The site on this target is a helical surface of mixed character. Greasy leucine, isoleucine and methionine side chains lie among arginines and lysines, with several tyrosines around them and a few acidic residues close by. A binder therefore has to cover nonpolar surface without burying charge unpaired, and offer acidic groups to the basic patches without crowding the acidic ones.

The target is an RNA polymerase sigma-70 region 2 domain-containing protein from Planctomycetaceae. In sigma factors, region 2 helps recognise promoter DNA and binds the core polymerase. The binder is a minibinder of 63 residues. All structures and all binding outcomes on this page are computed predictions; none of them has been measured in an experiment.

Target sequence: MNDPTEQPDSRELFFRQFSRVDRKLYGYILALVLDVVAAEDIFQETCVILWKEFPRYDPERSFLNWSYGIAFNQIRKYRRKFQNKRLLFSDTLVTELAEDVSQMIEEQSQRQLALTQCLQKLTERERDLLDAYYGDLQTAASLAERGKCSVHTIYKTIKKLRRALYECVNRRLASEVSS

Starting design: MATSPQRIAYILIDLVENGGDDDDDEEDANLTPQQRAKKYLKKAKGNSRAYRELLIAAAWARR

Structure prediction before any mutation:
Amino acid sequence: MNDPTEQPDSRELFFRQFSRVDRKLYGYILALVLDVVAAEDIFQETCVILWKEFPRYDPERSFLNWSYGIAFNQIRKYRRKFQNKRLLFSDTLVTELAEDVSQMIEEQSQRQLALTQCLQKLTERERDLLDAYYGDLQTAASLAERGKCSVHTIYKTIKKLRRALYECVNRRLASEVSS
Amino acid sequence: MATSPQRIAYILIDLVENGGDDDDDEEDANLTPQQRAKKYLKKAKGNSRAYRELLIAAAWARR
């Protein structure tokens, strides 16, 4: 029977949940460890555990908070392996810091949502310029050379766009707080 | 059409650092968005909250 109401593959369910949280989870680890190499290792170990334990995950609970709990345990394991005094925190201090970091992440997530919405208000040409300016290995100088204009012209245009985006984001964040 | 998460992150970093009146002009013309983010991280290293906020924003730029 090819019934379209059959339950999705467990791999699909995991990737659906994980894709919503993976950047938040990495940011959580990075902000608590302050070391890109260690954070990458901890993130990979955390992802393996999330995958293995997903069959036991209660879908009525927050996947993000469950992921943070698993990551926090991996951070504590990392601290025990590294006996560098500068990386040692008390368990109480690390717990309080983790709560602060999770709130910083939620604030950043709201800014990113607002910015995404504000970018949609720009013209296609304005978005194309920002995509080029913020592209990999792009500089104002490289854009000026390709566009046969001065670096000053590029900066002037980018500054106008950033100011418009800044105002739009702040306006949206003020509106979202009131709800 | 859709701006990538990496570009979103670097735009936000610039908005936080340069959104107001900011005299940081043509001297940064030879810096990429990645290099500017690194410059801001170095500047923030005396302030653990600002440093963590920049790291969280940069995490969205991770590939």
């Amino acid at each position: 029977m090819n019934d379209p109401t059959e339950q999705p593959d467990s791999r699909e369910l995991f990737f659906r949940q994980f894709s919503r949280v993976d950047r938040k989870l990495y940011g959580y680890i990075l902000a608590l460890v302050l070391d890109v190499v260690a954070a990458e290792d901890i993130f990979q170990e955390t992802c393996v555990i999330l995958w293995k334990e997903f069959p036991r995950y209660d879908p009525e609970r927050s996947f993000l908070n469950w992921s943070y709990g698993i990551a926090f345990n991996q951070i504590r394991k990392y601290r025990r392996k590294f006996q560098n005094k500068r990386l040692l925190f008390s368990d109480t201090l690390v717990t309080e810091l983790a709560e602060d970091v999770s709130q910083m992440i939620e604030e950043q997530s709201q800014r990113q949502l607002a910015l995404t919405q504000c970018l949609q208000k720009l013209t296609e040409r304005e978005r194309d310029l920002l995509d080029a300016y913020y592209g990999d290995l792009q500089t104002a100088a490289s854009l000026a050379e390709r566009g046969k204009c001065s670096v000053h012209t590029i900066y002037k245009t980018i500054k106008k766009l950033r100011r418009a985006l800044y105002e739009c984001v702040n306006r949206r964040l003020a509106s979202e707080v009131s709800s | 059409m859709a701006t990538s998460p990496q570009r979103i992150a670097y735009i936000l970093i610039d908005l936080v650092e340069n959104g107001g009146d900011d005299d940081d002009d043509e001297e940064d013309a030879n810096l990429t968005p990645q290099q500017r983010a690194k410059k801001y991280l170095k500047k923030a290293k005396g302030n653990s909250r600002a440093y963590r906020e920049l790291l969280i924003a940069a995490a969205w730029a991770r590939r």

The starting design meets this surface with its helices and an acidic loop. On helix 1, I11, L12 and L15 cover target residues such as L115, L119 and Y166. The loop from D21 to D25 faces the basic side, including R163. On helix 4, R52, L55, I56 and W60 lie along target residues from R23 to L34 and around I105. Below, "the parent sequence" means the best design so far.

## Q34A and A57L

This mutant changes Q34, on helix 3, and A57, on helix 4. It ranks higher than the parent sequence, and both edits are carried forward. Q34 hydrogen-bonds to the target's D136, and A34 has no steady partner to replace it. A57 makes only slight contact with the target's Q108, whereas L57 lies firmly against it. The larger nonpolar side chain may be what helps, but the edits arrive together and neither can be credited alone. Elsewhere, binder D23 gains a salt bridge with K159, while E26 loses its hydrogen bond to H152.

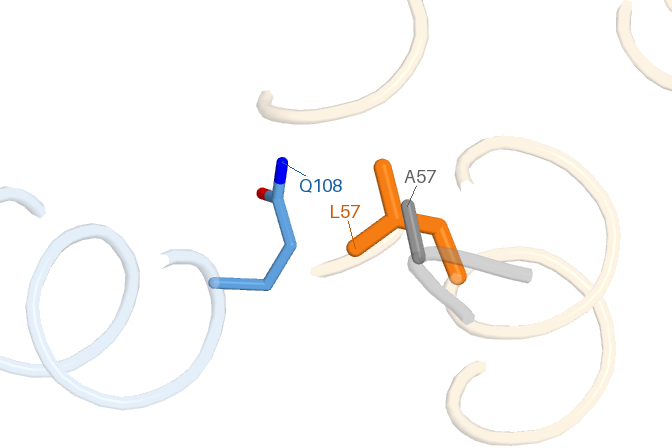
A57L beside the target's Q108, with the old side chain gray, the new one orange and the target blue. Each close-up shows one of several predicted models, with close polar atoms joined by dashes; some don't hold up in repeat predictions, and the text doesn't count them.

## R7K and W60M

Here R7, on helix 1, and W60, near the end of helix 4, change together. The mutant ranks far lower, and the parent sequence stands. K7 keeps its place against the target's D131 and Y134 and forms a salt bridge with D131, but loses R7's hydrogen bond to the D131 backbone. W60 lies across R23, I105, Q108 and S109, and its side chain bonds to the backbone of R23. M60 keeps only the hydrogen bond from its own backbone to R23. Methionine is smaller and not aromatic, which may leave this surface poorly covered, though the pair does not separate the two effects.

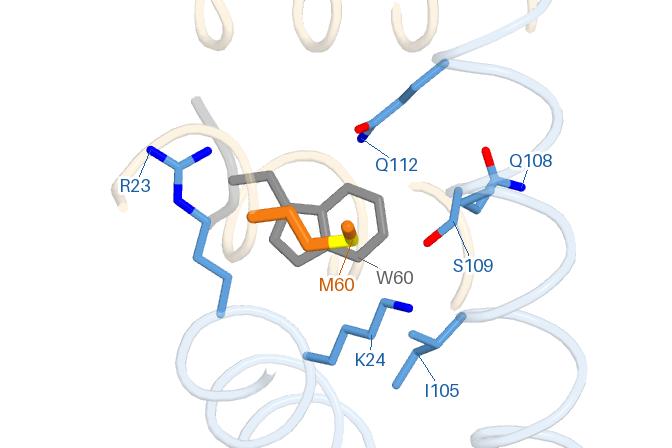
W60M, shown with the target's R23, K24, I105, Q108, S109 and Q112.

## E53Y

This edit replaces E53, on helix 4, with tyrosine. Predicted affinity decreases sharply, and the edit is dropped. E53 rests against the target's M104 but sits close to E107, which carries the same charge. Removing that charge might look like a relief, yet the modelled Y53 finds no settled position. The ring may simply be too large for the space. The contacts alone do not account for so large a fall.

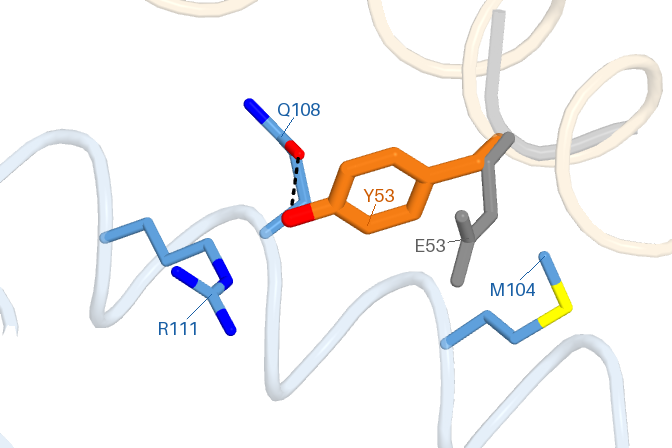
E53Y, shown with the target's M104, Q108 and R111.

## L15Y and V16Q

Both edits sit on helix 1, side by side. The mutant is predicted to bind far more weakly, so the parent sequence is unchanged. L15 lies against the target's R162 and Y166, and Y15 keeps only Y166. V16 has no steady partner, while Q16 gains a hydrogen bond to Q108. In the acidic loop, D23 loses its salt bridge with K159, and the backbone of D25 loses its bond to Y155. Tyrosine's extra size and polarity may suit the leucine's place badly, but the share of each edit is unknown.

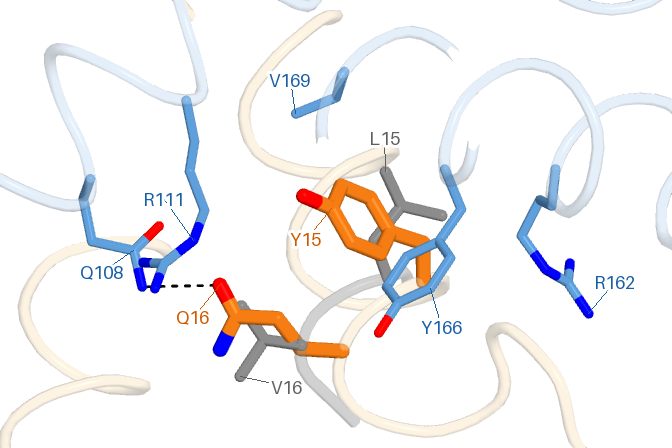
L15Y and V16Q, shown with the target's Q108, R111, R162, Y166 and V169.

## R7K

This mutant has lysine at position 7 of helix 1 as its only change. It ranks lower than the parent sequence and is not kept. K7 does nearly everything R7 does: it hydrogen-bonds to the backbone of the target's D131 and lies against D131 and Y134. The visible loss is nearby, where binder Y10 no longer touches Y134. The positive charge is preserved, so a change of charge is not the reason, and the contacts offer only this small clue.

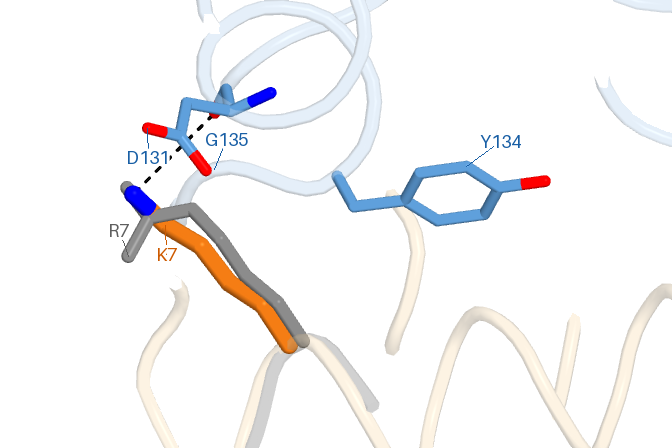
R7K, shown with the target's D131, Y134 and G135.

## Q6L and R7K

Q6 and R7 are neighbours on helix 1, and both change here. The mutant ranks far worse, and neither edit is carried forward. Position 6 has only a glancing contact with the target's D136, before and after. K7 gains a salt bridge with D131 but gives up the hydrogen bond to its backbone. Farther away, W60 loses its side-chain bond to the backbone of R23 and its contact with I105. R7K alone already ranks lower, though by less. A nonpolar leucine near an aspartate may add to the cost, but Q6L is not tested alone.

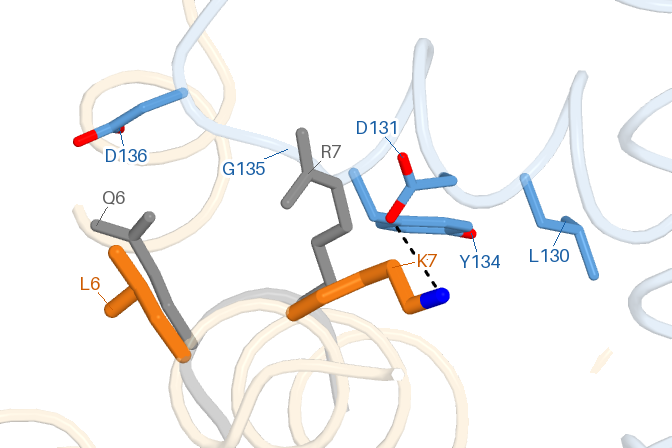
Q6L and R7K, shown with the target's L130, D131, Y134, G135 and D136.

## R7K and L12I

Both of these edits are on helix 1. The mutant is expected to reduce affinity by a large margin, and the parent sequence stays. K7 again trades its bond to the D131 backbone for a salt bridge with D131. L12 covers the target's R111, Q112 and L115, while I12 touches only R111. Isoleucine is as greasy as leucine but shaped differently, which may explain the poorer cover. The drop is larger than for R7K alone, which hints at a cost from L12I without proving it.

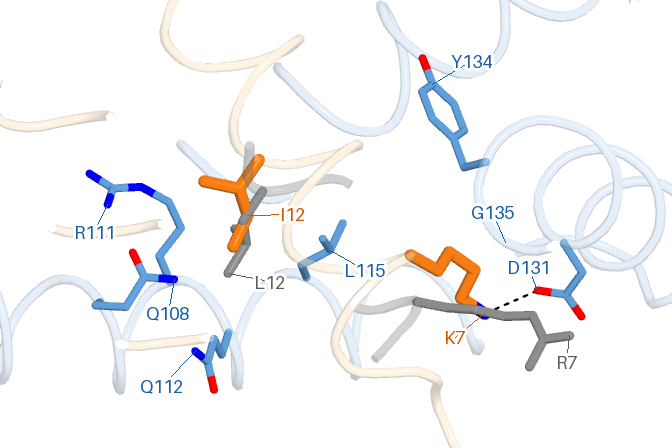
R7K and L12I, shown with the target's Q108, R111, Q112, L115, D131, Y134 and G135.

## W60A

This edit cuts the helix 4 tryptophan back to alanine, with nothing else changed. The mutant ranks worse than the parent sequence, and W60 remains. A60 keeps its backbone hydrogen bond to the target's R23. It loses the side-chain bond to the R23 backbone and the contacts with R23, I105, Q108 and S109. The likely reason is size: alanine is too small to cover what the broad aromatic ring covers. The acidic loop also shifts, with D25 replacing D24 beside Y155 and R162.

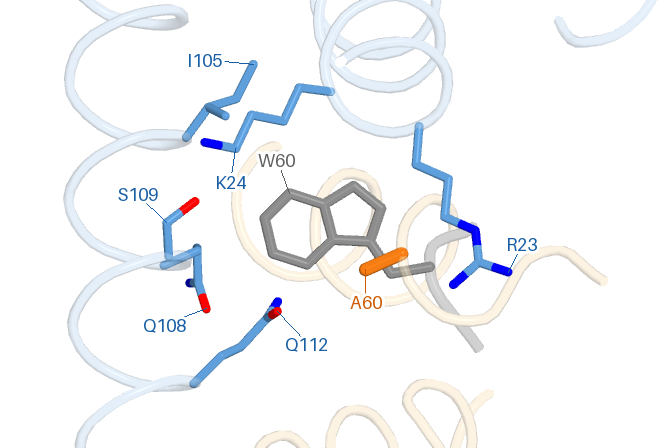
W60A, shown with the target's R23, K24, I105, Q108, S109 and Q112.

## I8M and L12W

I8 and L12 sit one turn apart on helix 1, and both change. Predicted affinity decreases greatly, and the parent sequence is kept. I8 touches the target's Q112 and L115. M8 gives up Q112 but reaches L115, T116 and L119. W12 holds R111 and L115 and swaps Q112 for V169. The new contacts look generous, so they do not explain the result. Tryptophan may be too bulky for the place L12 fills, though the two edits are not separated.

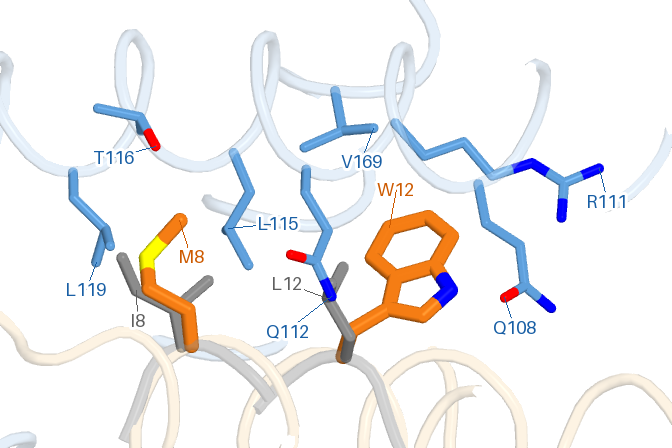
I8M and L12W, shown with the target's Q108, R111, Q112, L115, T116, L119 and V169.

## R7E

Here the charge at position 7 of helix 1 is reversed. The mutant ranks level with the parent sequence, so the edit is not adopted. E7 loses the hydrogen bond to the backbone of the target's D131 and sits near that residue's like charge, while still resting against D131 and Y134 and reaching G135. Binder Y10 gains contact with L137, and E26 gains a hydrogen bond to H152. These gains may offset the repulsion. A positive charge does not seem essential here.

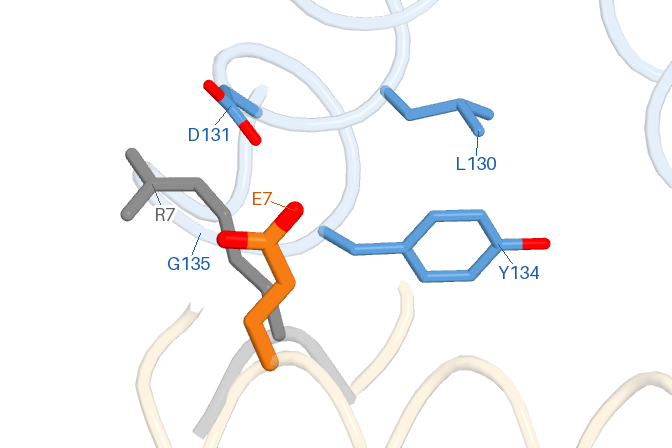
R7E, shown with the target's L130, D131, Y134 and G135.

## R36Y and L57Q

This mutant changes R36, on helix 3, and L57, on helix 4. It ranks far lower, and both original residues stay. R36 lies against the target's Y133 and L57 against Q108. Neither Y36 nor Q57 settles into a dependable position in the model. Glutamine is more polar than leucine and may give up useful nonpolar cover, but the loss cannot be divided between the two sites.

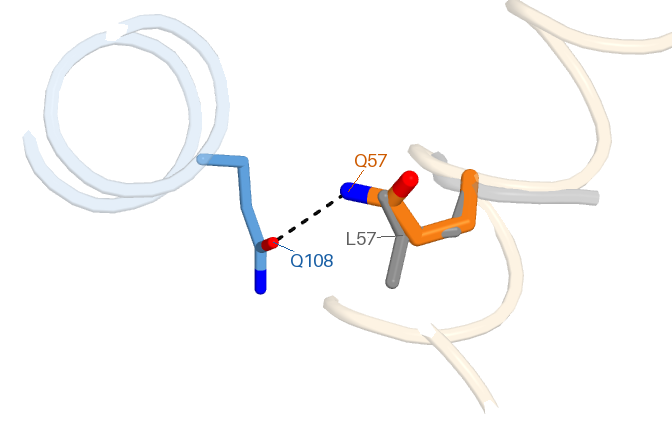
L57Q, shown with the target's Q108.

## L15I and R52K

L15 is on helix 1 and R52 on helix 4, so this pair touches separate parts of the site. The mutant is predicted to bind more weakly, and the parent sequence holds. I15 keeps the target's R162 and Y166. R52 hydrogen-bonds to the backbone of A31 and lies against A31, L34, L97 and M104, whereas K52 keeps only M104. Lysine retains the charge but not these contacts. Whether that loss causes the lower rank is open, since L15I changes too.

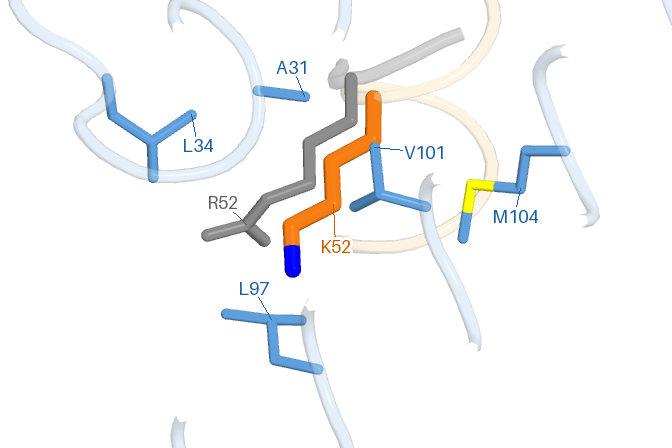
R52K, shown with the target's A31, L34, L97, V101 and M104.

## R52N

This edit puts a short, uncharged side chain at position 52 of helix 4. The mutant ranks about equal to the parent sequence and is not adopted. N52 loses the same contacts as lysine does, the bond to the A31 backbone included, and likewise keeps M104. The arginine's extra contacts and charge therefore seem to count for little. That makes their loss a doubtful explanation for the R52K pair, where L15I or the lysine itself may matter more.

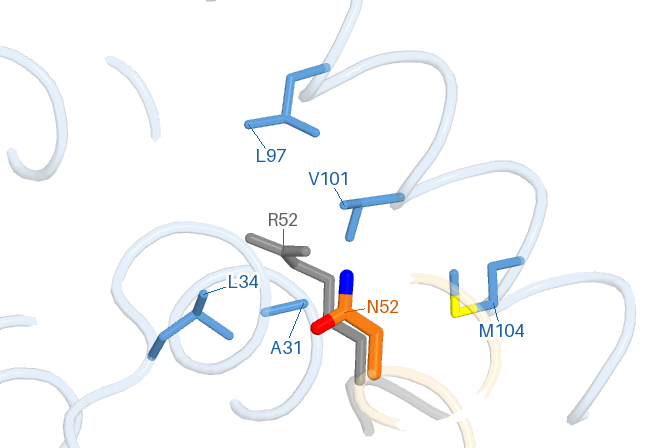
R52N, shown with the target's A31, L34, L97, V101 and M104.

## L15K and A29Y

L15, on helix 1, becomes lysine, and A29, on the short helix 2, becomes tyrosine. The mutant ranks far worse, and neither edit is kept. L15 rests against the target's R162 and Y166. A29 pairs backbone to backbone with A140 and A141, and touches V151. Neither new residue has a reliable position in the model. A lysine near R162 would set like charges together, a plausible reason for part of the loss, but A29Y may contribute as well.

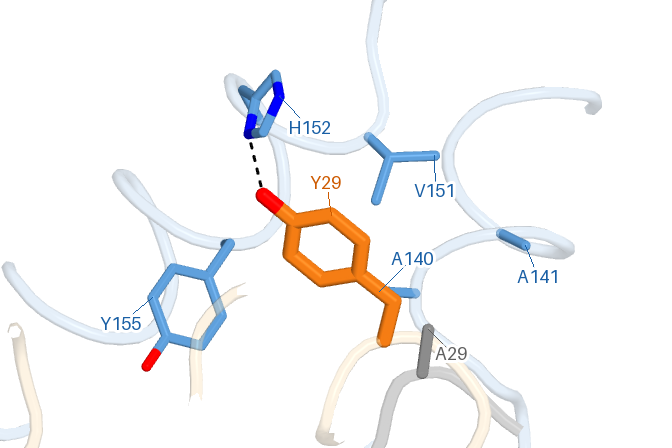
A29Y, shown with the target's A140, A141, V151, H152 and Y155.

## L12F and A29K

This mutant again pairs helix 1 with helix 2. It is expected to reduce affinity strongly, and the parent sequence is unchanged. F12 keeps the target's R111 and L115 and exchanges Q112 for Q108. K29 keeps its backbone pairing with A140 and A141 and lies against V151 and Y155, though its own backbone no longer bonds to Y155. Most contacts survive, so they do not explain the size of the drop. Phenylalanine's bulk at position 12 is one possible cause.

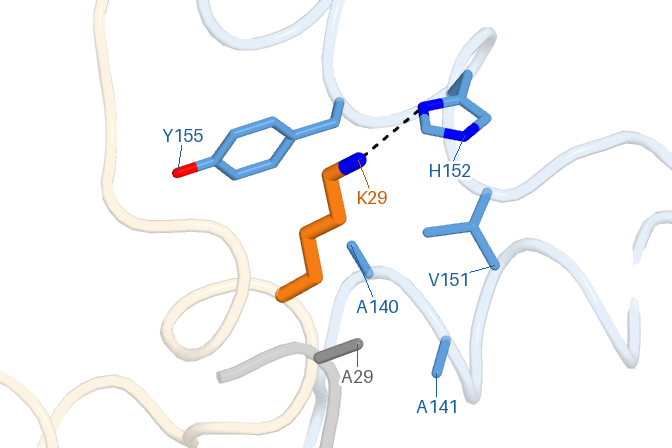
A29K, shown with the target's A140, A141, V151, H152 and Y155.

## Q6N and G19Y

Q6 is on helix 1, and G19 is in the loop that follows it. The mutant ranks lower, and both edits are left out. N6 has only slight contact with the target, as Q6 does. Y19 gains a real surface against R163 and Y166, where glycine offers almost none. Elsewhere, T3 loses L119, and D25 replaces D24 beside Y155 and R162. The added aromatic contact does not bring a better rank, and the contacts do not say why.

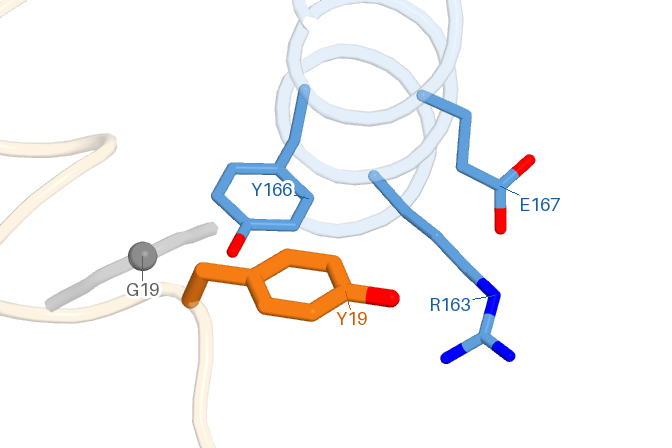
G19Y, shown with the target's R163, Y166 and E167.

## I8E

This edit replaces a greasy residue on helix 1 with an acidic one, and nothing else changes. The mutant ranks higher, and E8 joins the parent sequence. I8 lies against the target's Q112 and L115. E8 keeps both, extends to T116 and L119, and adds a hydrogen bond to T116. A polar group that can bond to threonine may serve better here than a purely nonpolar one. The improvement comes even though D23 loses its salt bridge with K159, so that loop contact is a poor guide to rank.

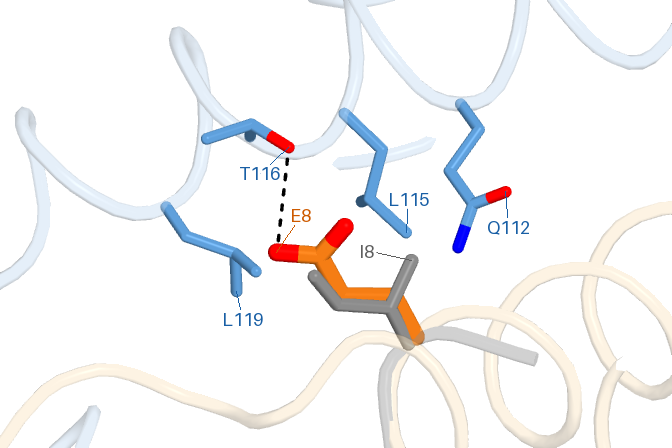
I8E, shown with the target's Q112, L115, T116 and L119.

## A2L and A29L

A2 lies in the loop at the start of the chain and A29 on helix 2. The mutant ranks on a par with the parent sequence, which is retained. L2 stays at the margin near the target's D131, as A2 does. L29 keeps the backbone pairing with A140, adds A141 and still lies against Y155. Meanwhile I11 loses L119 and E26 loses Y155. Larger nonpolar side chains seem to add little at these places, perhaps because neighbouring contacts are lost.

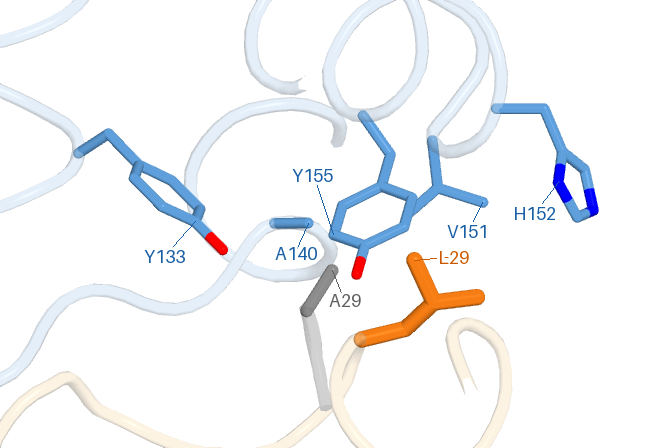
A29L, shown with the target's Y133, A140, V151, H152 and Y155.

## The best design

The best design carries Q34A, A57L and I8E. It ranks far above the starting design, and its modelled interface is confident.

Final design: MATSPQREAYILIDLVENGGDDDDDEEDANLTPAQRAKKYLKKAKGNSRAYRELLILAAWARR

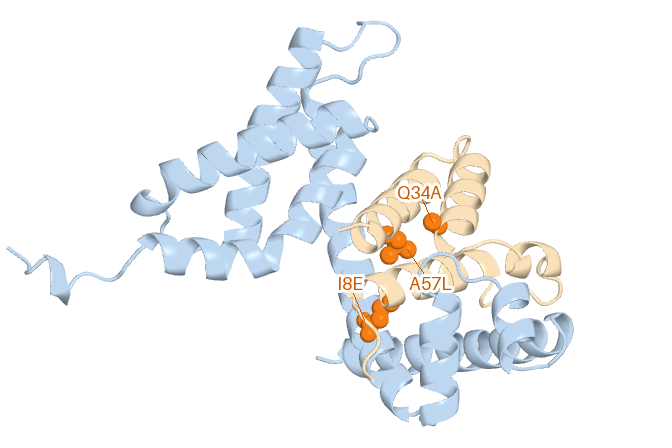
The whole complex, with the target pale blue, the binder pale orange and the side chains that differ from the start as orange spheres.

## What this target wants from a binder

The predictions favor a broad aromatic side chain at position 60, over R23, I105, Q108 and S109. Alanine alone ranks lower there, and methionine appears in a pair that ranks far lower. They also favor leucine at position 12, against R111, Q112 and L115: isoleucine, tryptophan and phenylalanine all occur in mutants that rank far lower, though never alone. Leucine at 15, beside R162 and Y166, has similar support and the same doubt. Tyrosine, lysine and isoleucine there all come with a second edit.

Position 8 favors glutamate, which can bond to T116 and still cover L115 and L119. This is the clearest single gain. Leucine at 57, against Q108, looks useful, but it arrives with Q34A, and its change to glutamine comes with R36Y.

Other positions ask for less. Position 7 prefers arginine to lysine yet accepts glutamate, so charge alone does not decide it. Position 52 tolerates asparagine. Position 29 accepts leucine when paired with A2L, while tyrosine and lysine occur there only in mutants that rank far lower. The acidic loop suits the basic K159, R162 and R163, but its partners shift from model to model, and no edit tests those acids directly.

What to avoid is tyrosine at 53, a small residue at 60 and, more tentatively, bulky aromatics at 12 or a positive charge at 15. Extra contact is not a goal in itself: I8M with L12W and Q6N with G19Y both gain contacts at the edited positions and still rank lower.